User: The target is a metallophosphoesterase from Pseudomonas, possibly just one domain of it, and the binder is a nanobody.
Target sequence: MRLLVMSDLHVEFQPIELPDPALYDVAILAGDINIKGRSSSWACDHFSKETLLVAGNHEFYKSSWNKTLNQLNNPQAAHVQFLEQRTLVIDGVRFLGCTGWADFEGTGNAPLAMLEARALMNDYKVIRVEPQYRKLVPHQTRKVAQESRMWLHRELAQPFEGKTIVVTHFRNRPASTLS
Starting nanobody sequence: QVQLVESGGGPVEAGGSLRLSCAASGRTSSIDAMAWFRQAPGKEREFLSVLNVANGRTSIADSVKGRFTMSRDPAKITVYLQMNGLKPEDTAVYYCAASRPYVVRPSELGKYIDDWGQGTQVTVSS

This is the structural model for those sequences.
Amino acid sequence: MRLLVMSDLHVEFQPIELPDPALYDVAILAGDINIKGRSSSWACDHFSKETLLVAGNHEFYKSSWNKTLNQLNNPQAAHVQFLEQRTLVIDGVRFLGCTGWADFEGTGNAPLAMLEARALMNDYKVIRVEPQYRKLVPHQTRKVAQESRMWLHRELAQPFEGKTIVVTHFRNRPASTLS
Amino acid sequence: QVQLVESGGGPVEAGGSLRLSCAASGRTSSIDAMAWFRQAPGKEREFLSVLNVANGRTSIADSVKGRFTMSRDPAKITVYLQMNGLKPEDTAVYYCAASRPYVVRPSELGKYIDDWGQGTQVTVSS
Repeated sequence: MRLLVMSDLHVEFQPIELPDPALYDVAILAGDINIKGRSSSWACDHFSKETLLVAGNHEFYKSSWNKTLNQLNNPQAAHVQFLEQRTLVIDGVRFLGCTGWADFEGTGNAPLAMLEARALMNDYKVIRVEPQYRKLVPHQTRKVAQESRMWLHRELAQPFEGKTIVVTHFRNRPASTLS
Repeated sequence: QVQLVESGGGPVEAGGSLRLSCAASGRTSSIDAMAWFRQAPGKEREFLSVLNVANGRTSIADSVKGRFTMSRDPAKITVYLQMNGLKPEDTAVYYCAASRPYVVRPSELGKYIDDWGQGTQVTVSS
């Protein structure tokens, strides 16, 4: 199986030229493709092969958390699949996908990292959460990151005959300082 | 483990309609796909339809497209197969199935089914 893997395309700023579809079997769009649910419609319009989409933080910009997830979960074309804590199989290959987010454990001081993130990161200034449309806060994305990590561990513990591919947007937390 | 119970089968005249139901119980939170298959005497199980639990989308086999429709009750882990314009060749045991992974290609789905129902008989008389 040949994979086309792309991320951080930001096609809302400028168009890009895509590879010849004959060169791959499955496309993976690993977040920050467009804003809002537009990543899904853009994928439907530009890809004819099976396409797996994972949201990045920018998909939630200028929209709400809930509305963005709903739009991404409802693609116009059947060959585009949105993955958020979801598993699927294509041609004997298991794909596990989630955005990931941050658990703030990388510095050894999660409360301080969360305070700094709330003050400095656009994610916590421009993303809204229903029903009150309040700003996203770091403890909410930390909770999502923890849930995604637990989900991923449970899924990887399940035996599977074939290759497993994990698709995330956020970098996994760095390996222990021992490595 | 997931338990699947089919209902709604039985005798029907050609041209008639039936609605099959499948209720899921047990560890239903891990189900990613629900499907309908059938098996006529002396034949292999045939894929009919699959529903993606994540988004509610369905896929229908070409052999029954336009006559059969799959749906679900969003409040319950229950799926339905509406069968219209029934023909004698539709006579089979109809099976509900559950899969943990959603399988993109329907021709491969049978390999990944974790749980099968007991089946319900549909008999179409001429």
Residues are numbered sequentially along each chain, so these are not standard antibody numbers. Every structure and every verdict on binding here is computed from a modelled interface, not measured. For the first round, take the substitution Arg100Phe, in CDR3. Is its predicted binding stronger or weaker?

Advisor: Much weaker, by prediction, so the starting design remains the working design. Arg100 forms a salt bridge with the target's Glu155. The model cannot place Phe100 with any confidence, so its new contacts are unknown. The likely problem is that phenylalanine has no charge with which to answer a glutamate.

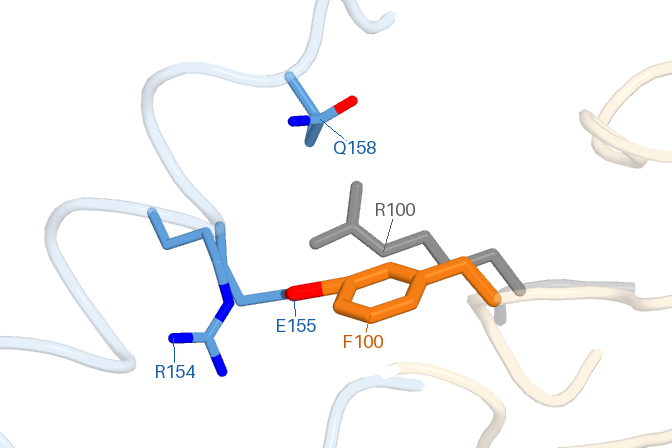
Arg100Phe in close-up, with the old side chain in gray, the new one in orange and the target's Arg154, Glu155 and Gln158 in blue. Throughout, dashed lines are the polar contacts of just the one model drawn; the discussion ignores those that don't recur across predictions.

User: Next is Glu108Met, also in CDR3. Would that be an upgrade for binding?

Advisor: No, a downgrade, according to the prediction, and the working design stays as it was. The side chain of Glu108 hydrogen-bonds to the backbone of the target's Asp91, even though the two acids place like charges close together. Met108 still packs against Asp91 but makes no hydrogen bond. Elsewhere, the binder's Arg57 picks up a hydrogen bond to the backbone of Gln76. A plausible reading is that the lost hydrogen bond matters more than the relief from like charge, since methionine's nonpolar side chain cannot replace it.

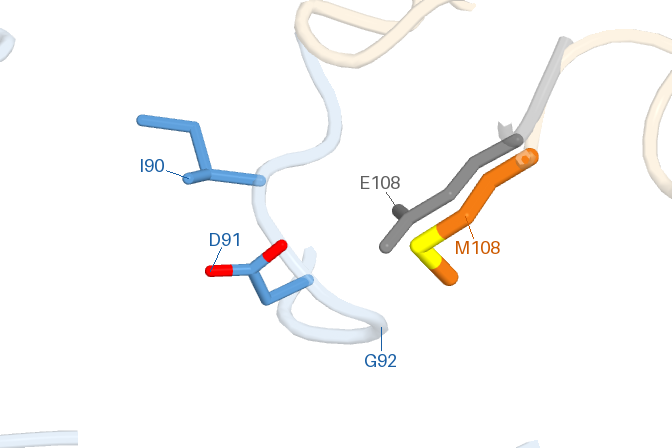
Glu108Met beside the target's Ile90, Asp91 and Gly92.

User: Now a pair: Arg57Ile/Arg105Met, one in CDR2 and one in CDR3. What consequence does it have for binding?

Advisor: Binding is predicted to become much weaker, and the pair is dropped. Arg57 had a side-chain hydrogen bond to the backbone of the target's Pro75; Ile57 packs on Ala78 instead. Arg105 had both packed against Asp91 and formed a salt bridge with it; Met105 keeps only the packing. Glu108 also loses its hydrogen bond to Asp91's backbone, while Asn52 gains one to Gln81. Losing the charge pairing at Asp91 may account for much of the drop, but the two changes came together, so neither can be blamed alone.

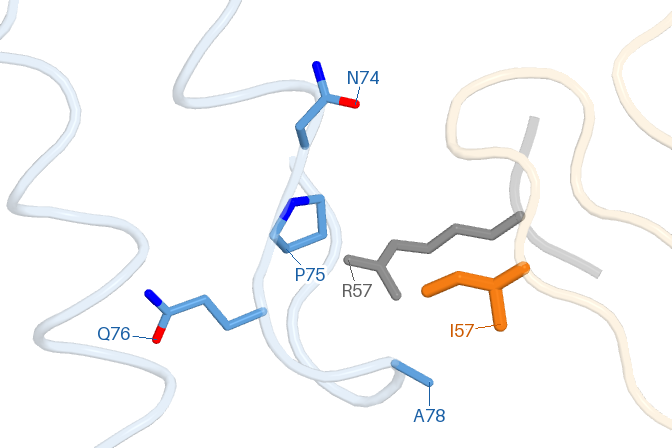
Arg57Ile, from the Arg57Ile/Arg105Met pair, near the target's Asn74, Pro75, Gln76 and Ala78.

User: Another pair: Arg57His in CDR2 with Tyr102Leu in CDR3. Stronger or weaker?

Advisor: Neither; the prediction puts it about equal, and the working design is kept. His57 gives up Arg57's hydrogen bond to the backbone of Pro75 and packs on Asn74 and Pro75. Tyr102 pairs backbone to backbone with the target's Val89. Leu102 keeps that pairing, adds one with Thr87, and packs on Arg86 and Leu88. Asn55 gains a hydrogen bond to the backbone of Asn73, while Ala54 loses its packing on Arg86. Gains and losses seem to offset each other, perhaps because leucine is greasy enough to suit Leu88.

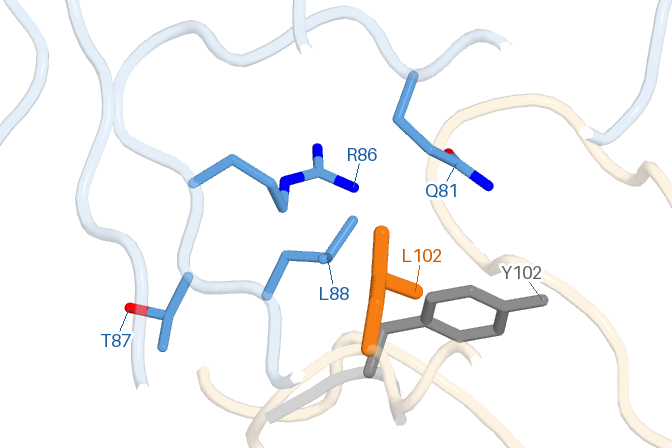
Tyr102Leu, from the Arg57His/Tyr102Leu pair, with the target's Gln81, Arg86, Thr87 and Leu88.

User: Suppose someone swapped in Arg57Lys/Tyr112Asp, again spanning CDR2 and CDR3. An upgrade?

Advisor: No, a large downgrade in the prediction, and the pair is not carried forward. Tyr112 packs on the target's Val89 and Phe160, and Arg57 has its hydrogen bond to Pro75's backbone. Neither Lys57 nor Asp112 can be placed confidently, so what replaces those contacts is unknown. A small, charged aspartate is a poor substitute for an aromatic ring against nonpolar neighbors, which may explain part of the loss. How much belongs to Lys57 can't be told.

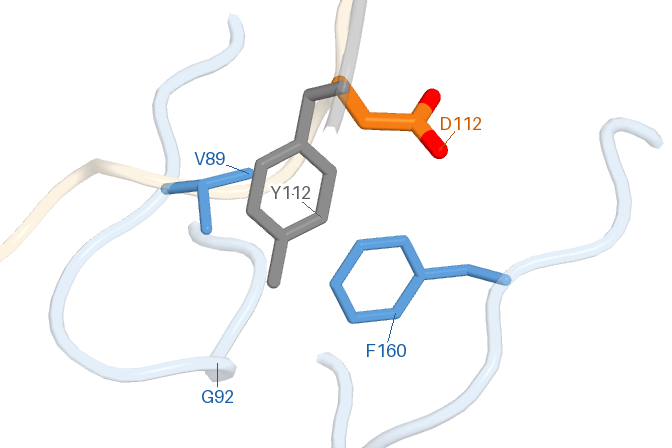
Tyr112Asp, from the Arg57Lys/Tyr112Asp pair, laid onto the earlier design's pose near the target's Val89, Gly92 and Phe160.

User: Position 57 once more, this time on its own: Arg57Phe. What does it do to binding?

Advisor: Binding is predicted to become stronger, so Phe57 is carried forward into the working design. In place of Arg57's hydrogen bond to the backbone of Pro75, Phe57 packs across the target's Pro75, Gln76, Ala77 and Ala78. Nearby, Asn52 gains a hydrogen bond to Gln81 and Asn55 packs on Pro75, while Val104 loses its contact with Leu88. The probable reason is that a broad, nonpolar ring suits this largely nonpolar stretch.

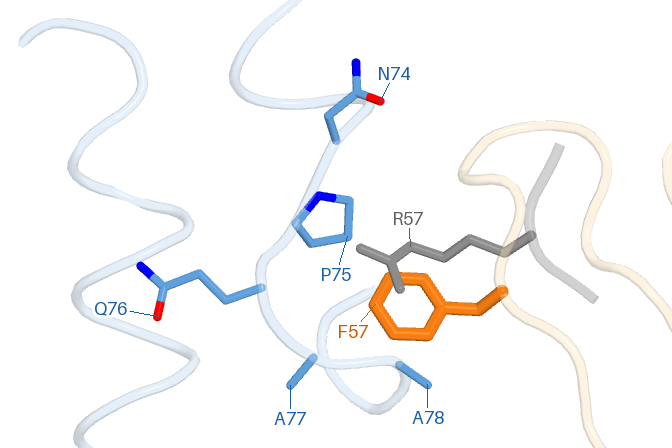
Arg57Phe against the target's Asn74, Pro75, Gln76, Ala77 and Ala78.

User: With Phe57 in place, consider Val103Lys in CDR3. Stronger or weaker?

Advisor: Much weaker, the prediction says, and Val103 stays. This is hard to explain from contacts: Val103 only grazes the target's Val89, and the model gives no trustworthy position for Lys103. One possibility is that a long, charged side chain is unwelcome beside the nonpolar residues here, but the model does not show how it would do harm.

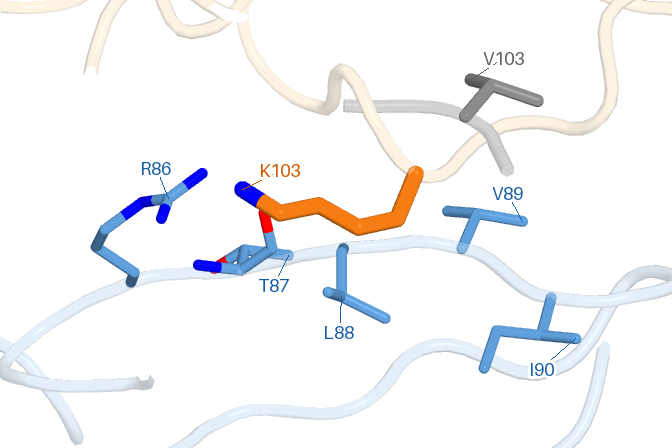
Val103Lys laid onto the earlier design's pose, with the target's Arg86, Thr87, Leu88, Val89 and Ile90.

User: Next, Phe57Ile/Arg100His. Would that pair be an upgrade?

Advisor: No, more of a wash in the prediction, so the working design keeps Phe57 and Arg100. Ile57 still packs on the target's Pro75 and Ala78 but no longer on Gln76 or Ala77. His100 exchanges Arg100's salt bridge with Glu155 for a hydrogen bond and packing on that same residue. Both replacements preserve something of the original chemistry, which may be why the pair holds level, though one could be masking the other.

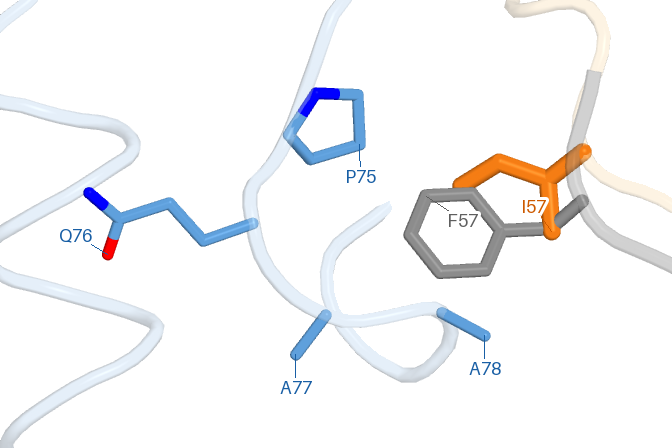
Phe57Ile, from the Phe57Ile/Arg100His pair, near the target's Pro75, Gln76, Ala77 and Ala78.

User: And Arg100Asp by itself? What is the consequence for binding?

Advisor: Binding becomes weaker by prediction, and Arg100 is retained. The salt bridge with the target's Glu155 is gone, and Asp100 now sits near that glutamate with the same negative charge. Tyr102 gains packing on Leu88, evidently not enough to compensate. Repulsion in place of attraction is the natural inference.

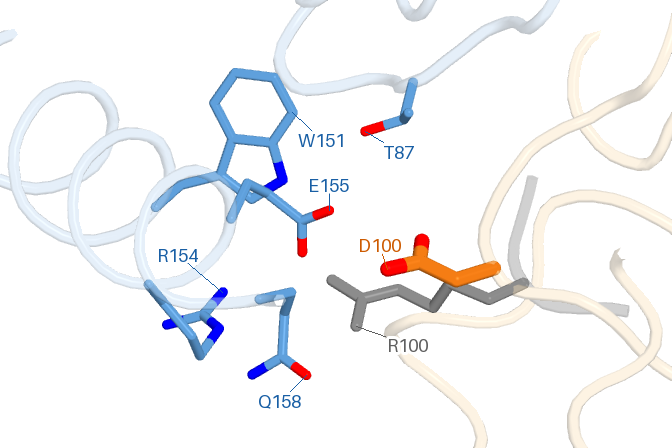
Arg100Asp with the target's Thr87, Trp151, Arg154, Glu155 and Gln158.

User: Gly110Glu, farther along CDR3: stronger or weaker?

Advisor: Neither; predicted binding is about equal, and the working design is unchanged. Gly110 has no lasting contact with the target, and neither does Glu110. A side chain that points at nothing on the target would be expected to matter little, even a charged one.

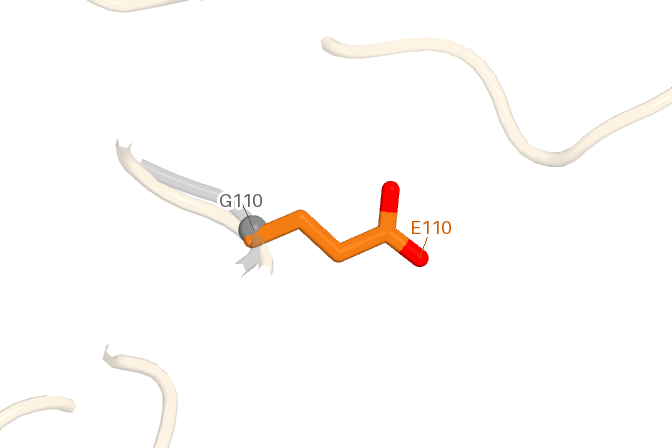
Gly110Glu, with no target residue close enough to be drawn.

User: Back in CDR2, suppose someone swapped in Asn52Ile. An upgrade?

Advisor: No, a severe downgrade in the prediction, so Asn52 remains. Asn52 hydrogen-bonds to the target's Gln81 and Arg86; Ile52 merely brushes past both. Asn55 and Phe57 also lose their packing on Pro75, while Tyr102 gains some on Leu88. The simplest inference is that isoleucine, with no polar group in its side chain, leaves two polar target residues without their partner.

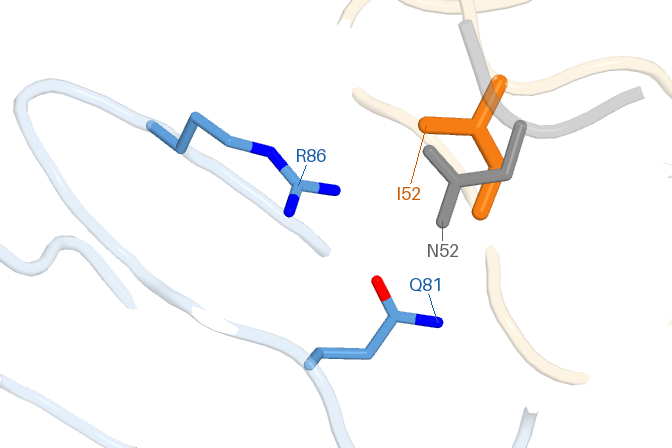
Asn52Ile beside the target's Gln81 and Arg86.

User: What consequence does Phe57Tyr/Val104Lys, a CDR2 and CDR3 pair, have for binding?

Advisor: Binding is predicted to become much weaker, and the pair is set aside, although its contacts look richer. Tyr57 keeps packing on Pro75, Ala77 and Ala78 and adds hydrogen bonds to the backbone of Pro75, Gln76 and Ala77. Val104 packs on Glu50 and Ile90 and pairs through its backbone with Val89. Lys104 keeps all of that, adding a salt bridge with Glu50 and a hydrogen bond to the backbone of Ala78. Asn55 loses Pro75, a small loss beside those gains. The contacts do not explain the result, nor do they show which change is responsible.

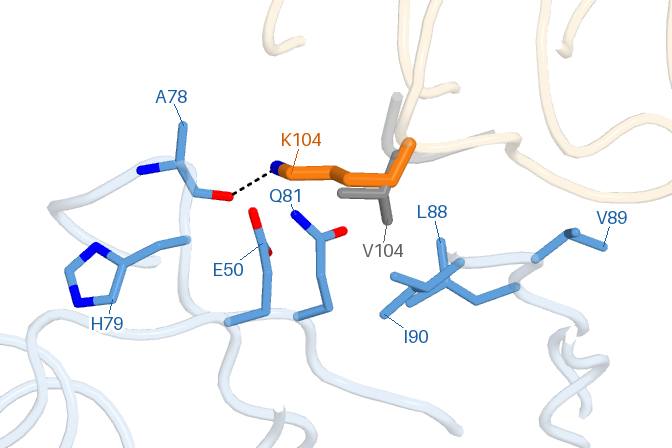
Val104Lys, from the Phe57Tyr/Val104Lys pair, with the target's Glu50, Ala78, His79, Gln81, Leu88, Val89 and Ile90.

User: Now CDR1: Asp32Gln. Stronger or weaker?

Advisor: Stronger, by prediction, so Gln32 joins the working design alongside Phe57. Asp32 has only glancing contact with the target's Arg86 and Thr87. Gln32 packs on Arg86 and forms a side-chain hydrogen bond to the backbone of Thr87, and Tyr102 gains packing on Leu88. Glutamine's longer side chain probably reaches what aspartate could not.

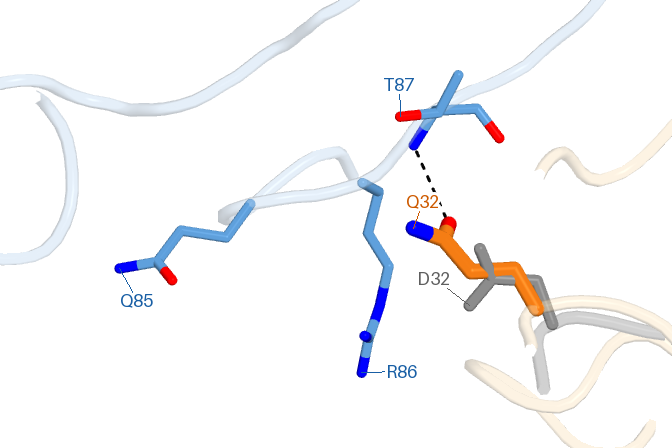
Asp32Gln near the target's Gln85, Arg86 and Thr87.

User: On that design, try Val53Thr in CDR2 with Pro101Ala in CDR3. Would the pair be an upgrade?

Advisor: Yes, a predicted upgrade, and both substitutions are carried forward. Val53 has no steady contact with the target, whereas Thr53 hydrogen-bonds to Arg86. Pro101 packs on Thr87 and Val89; Ala101 keeps only Thr87. Threonine's added polar group is the likelier source of the gain, since position 101 loses a contact, but the pair was not separated, so this remains a guess.

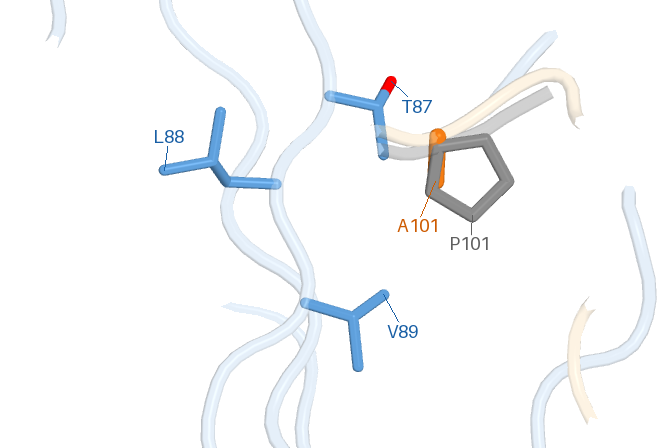
Pro101Ala, from the Val53Thr/Pro101Ala pair, with the target's Thr87, Leu88 and Val89.

User: What does Ala54Ile/Tyr112Trp do to binding?

Advisor: Binding becomes much weaker in the prediction, and the working design keeps Ala54 and Tyr112. Ile54 packs on the target's Asn73 as well as Arg86, where Ala54 had only Arg86. Trp112 packs on Val89 and Phe160, just as Tyr112 did. Glu108 gains packing on Asp91, but Thr53 loses its hydrogen bond to Arg86. Larger side chains may be crowding the interface, though the contacts do not establish that or say which one is at fault.

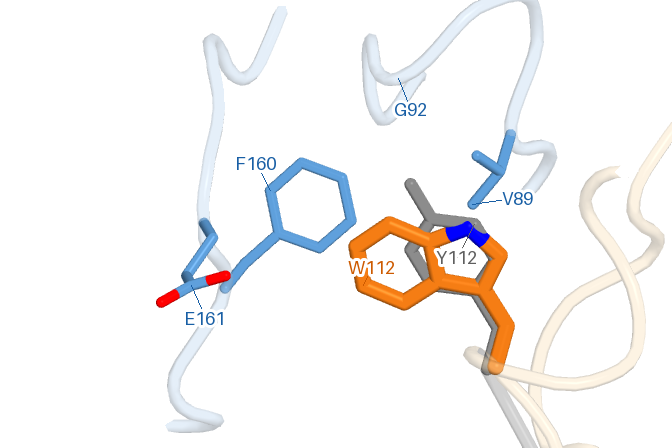
Tyr112Trp, from the Ala54Ile/Tyr112Trp pair, near the target's Val89, Gly92, Phe160 and Glu161.

User: Two CDR3 changes next: Arg100Ser/Tyr102His. Stronger or weaker?

Advisor: Weaker, the prediction says, so the pair is not adopted. Arg100 has its salt bridge with the target's Glu155 and packs on Gln158; Ser100 has only a fleeting contact with Thr87. Tyr102 packs on Gln81 and Leu88, and His102 loses that packing while keeping the backbone pairing with Thr87 and Val89. The binder's Arg27 also ends up near the target's Arg154, like charge facing like. Serine is too short and uncharged to replace arginine, a probable part of the loss, but the histidine may contribute too.

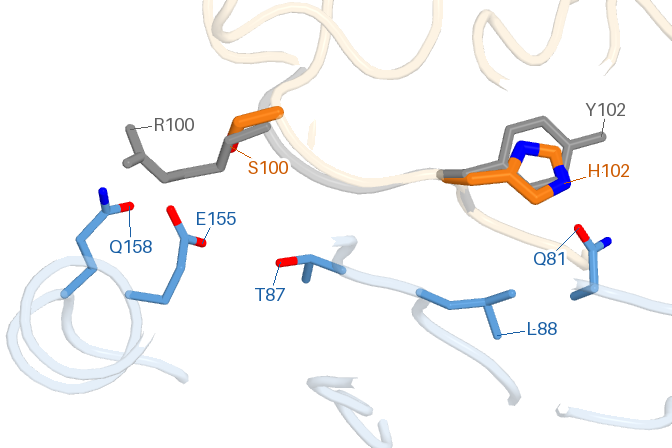
Arg100Ser/Tyr102His with the target's Gln81, Thr87, Leu88, Glu155 and Gln158.

User: And Ala54Tyr/Glu108Lys, in CDR2 and CDR3. Would that be an upgrade?

Advisor: No, a large downgrade by prediction, and the working design stands. Tyr54 gains plenty: packing on the target's Asn73, Phe82 and Arg86, and hydrogen bonds to Asn73 and to the backbone of Phe82 and Glu84. Lys108, however, has no steady contact, so Glu108's hydrogen bond to the backbone of Asp91 is lost. Tyr102 also loses its packing on Gln81. Opposite charge alone evidently does not secure a contact with Asp91. The lost hydrogen bond may weigh heavily, but the pairing leaves Tyr54's own effect unknown.

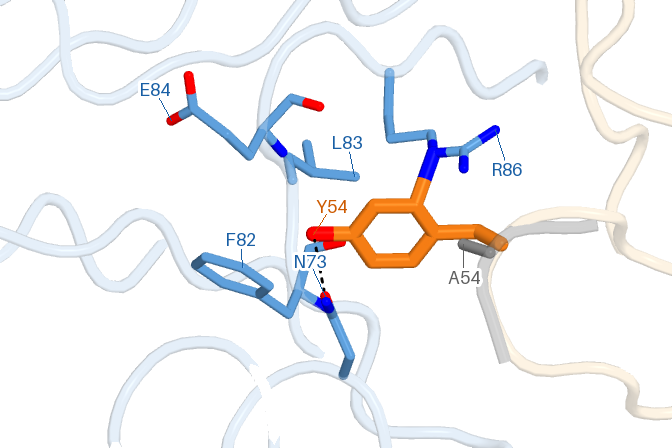
Ala54Tyr, from the Ala54Tyr/Glu108Lys pair, with the target's Asn73, Phe82, Leu83, Glu84 and Arg86.

User: Which design finishes as the overall best?

Advisor: The one carrying Asp32Gln, Val53Thr, Arg57Phe and Pro101Ala. Its binding is predicted to be much stronger than the starting design's, and its modelled interface is confident.
Final nanobody sequence: QVQLVESGGGPVEAGGSLRLSCAASGRTSSIQAMAWFRQAPGKEREFLSVLNTANGFTSIADSVKGRFTMSRDPAKITVYLQMNGLKPEDTAVYYCAASRAYVVRPSELGKYIDDWGQGTQVTVSS

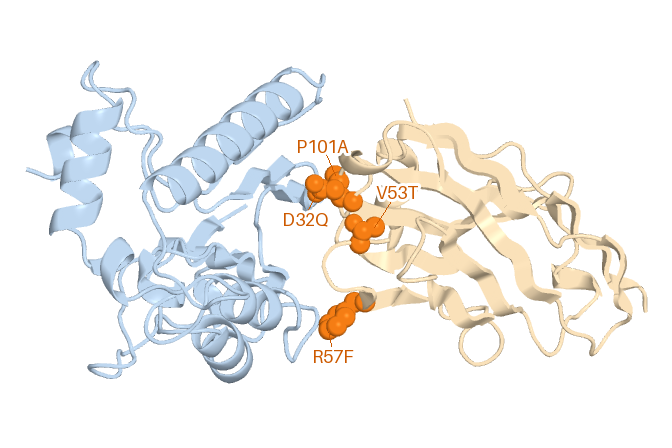
The whole final complex, with the target in pale blue, the binder in pale orange and the side chains that differ from the start as orange spheres.

User: So what does this target want from a binder?

Advisor: The predictions favor matching each patch of the target with its own chemistry. Around Pro75 to Ala78, position 57 does best with a broad nonpolar ring: phenylalanine beats arginine in a direct comparison. Isoleucine and histidine appear in pairs that hold level, so the site has some tolerance.

Around Gln81, Arg86 and Thr87, the predictions favor modest polar side chains: Asn52, which fares badly as isoleucine, and Gln32, which improves on aspartate. Thr53 probably helps, though it arrived with Ala101. Between them, Ala54 is best left small, as both larger replacements sat in losing pairs, but neither was tested alone.

Along Leu88 to Ile90, CDR3 pairs with the target through its backbone, and Val104 and Tyr102 add packing. Leucine may serve at 102. Lysine is best avoided at 103, and probably at 104, where it was tried only in a pair. Tyr112 suits Val89 and Phe160; aspartate and tryptophan there both came in losing pairs.

At the charged edges, keep Arg100 for Glu155: phenylalanine and aspartate each weaken predicted binding on their own, while histidine may be tolerated. Keep Glu108 for its hydrogen bond to Asp91's backbone, and preferably Arg105 for its salt bridge with Asp91, though that residue was changed only within a pair. Position 110, which touches nothing, seems free to vary.

Above all, more contacts do not guarantee a better prediction: some of the weakest variants gained several. Whether any of these designs truly binds remains unknown until it is measured.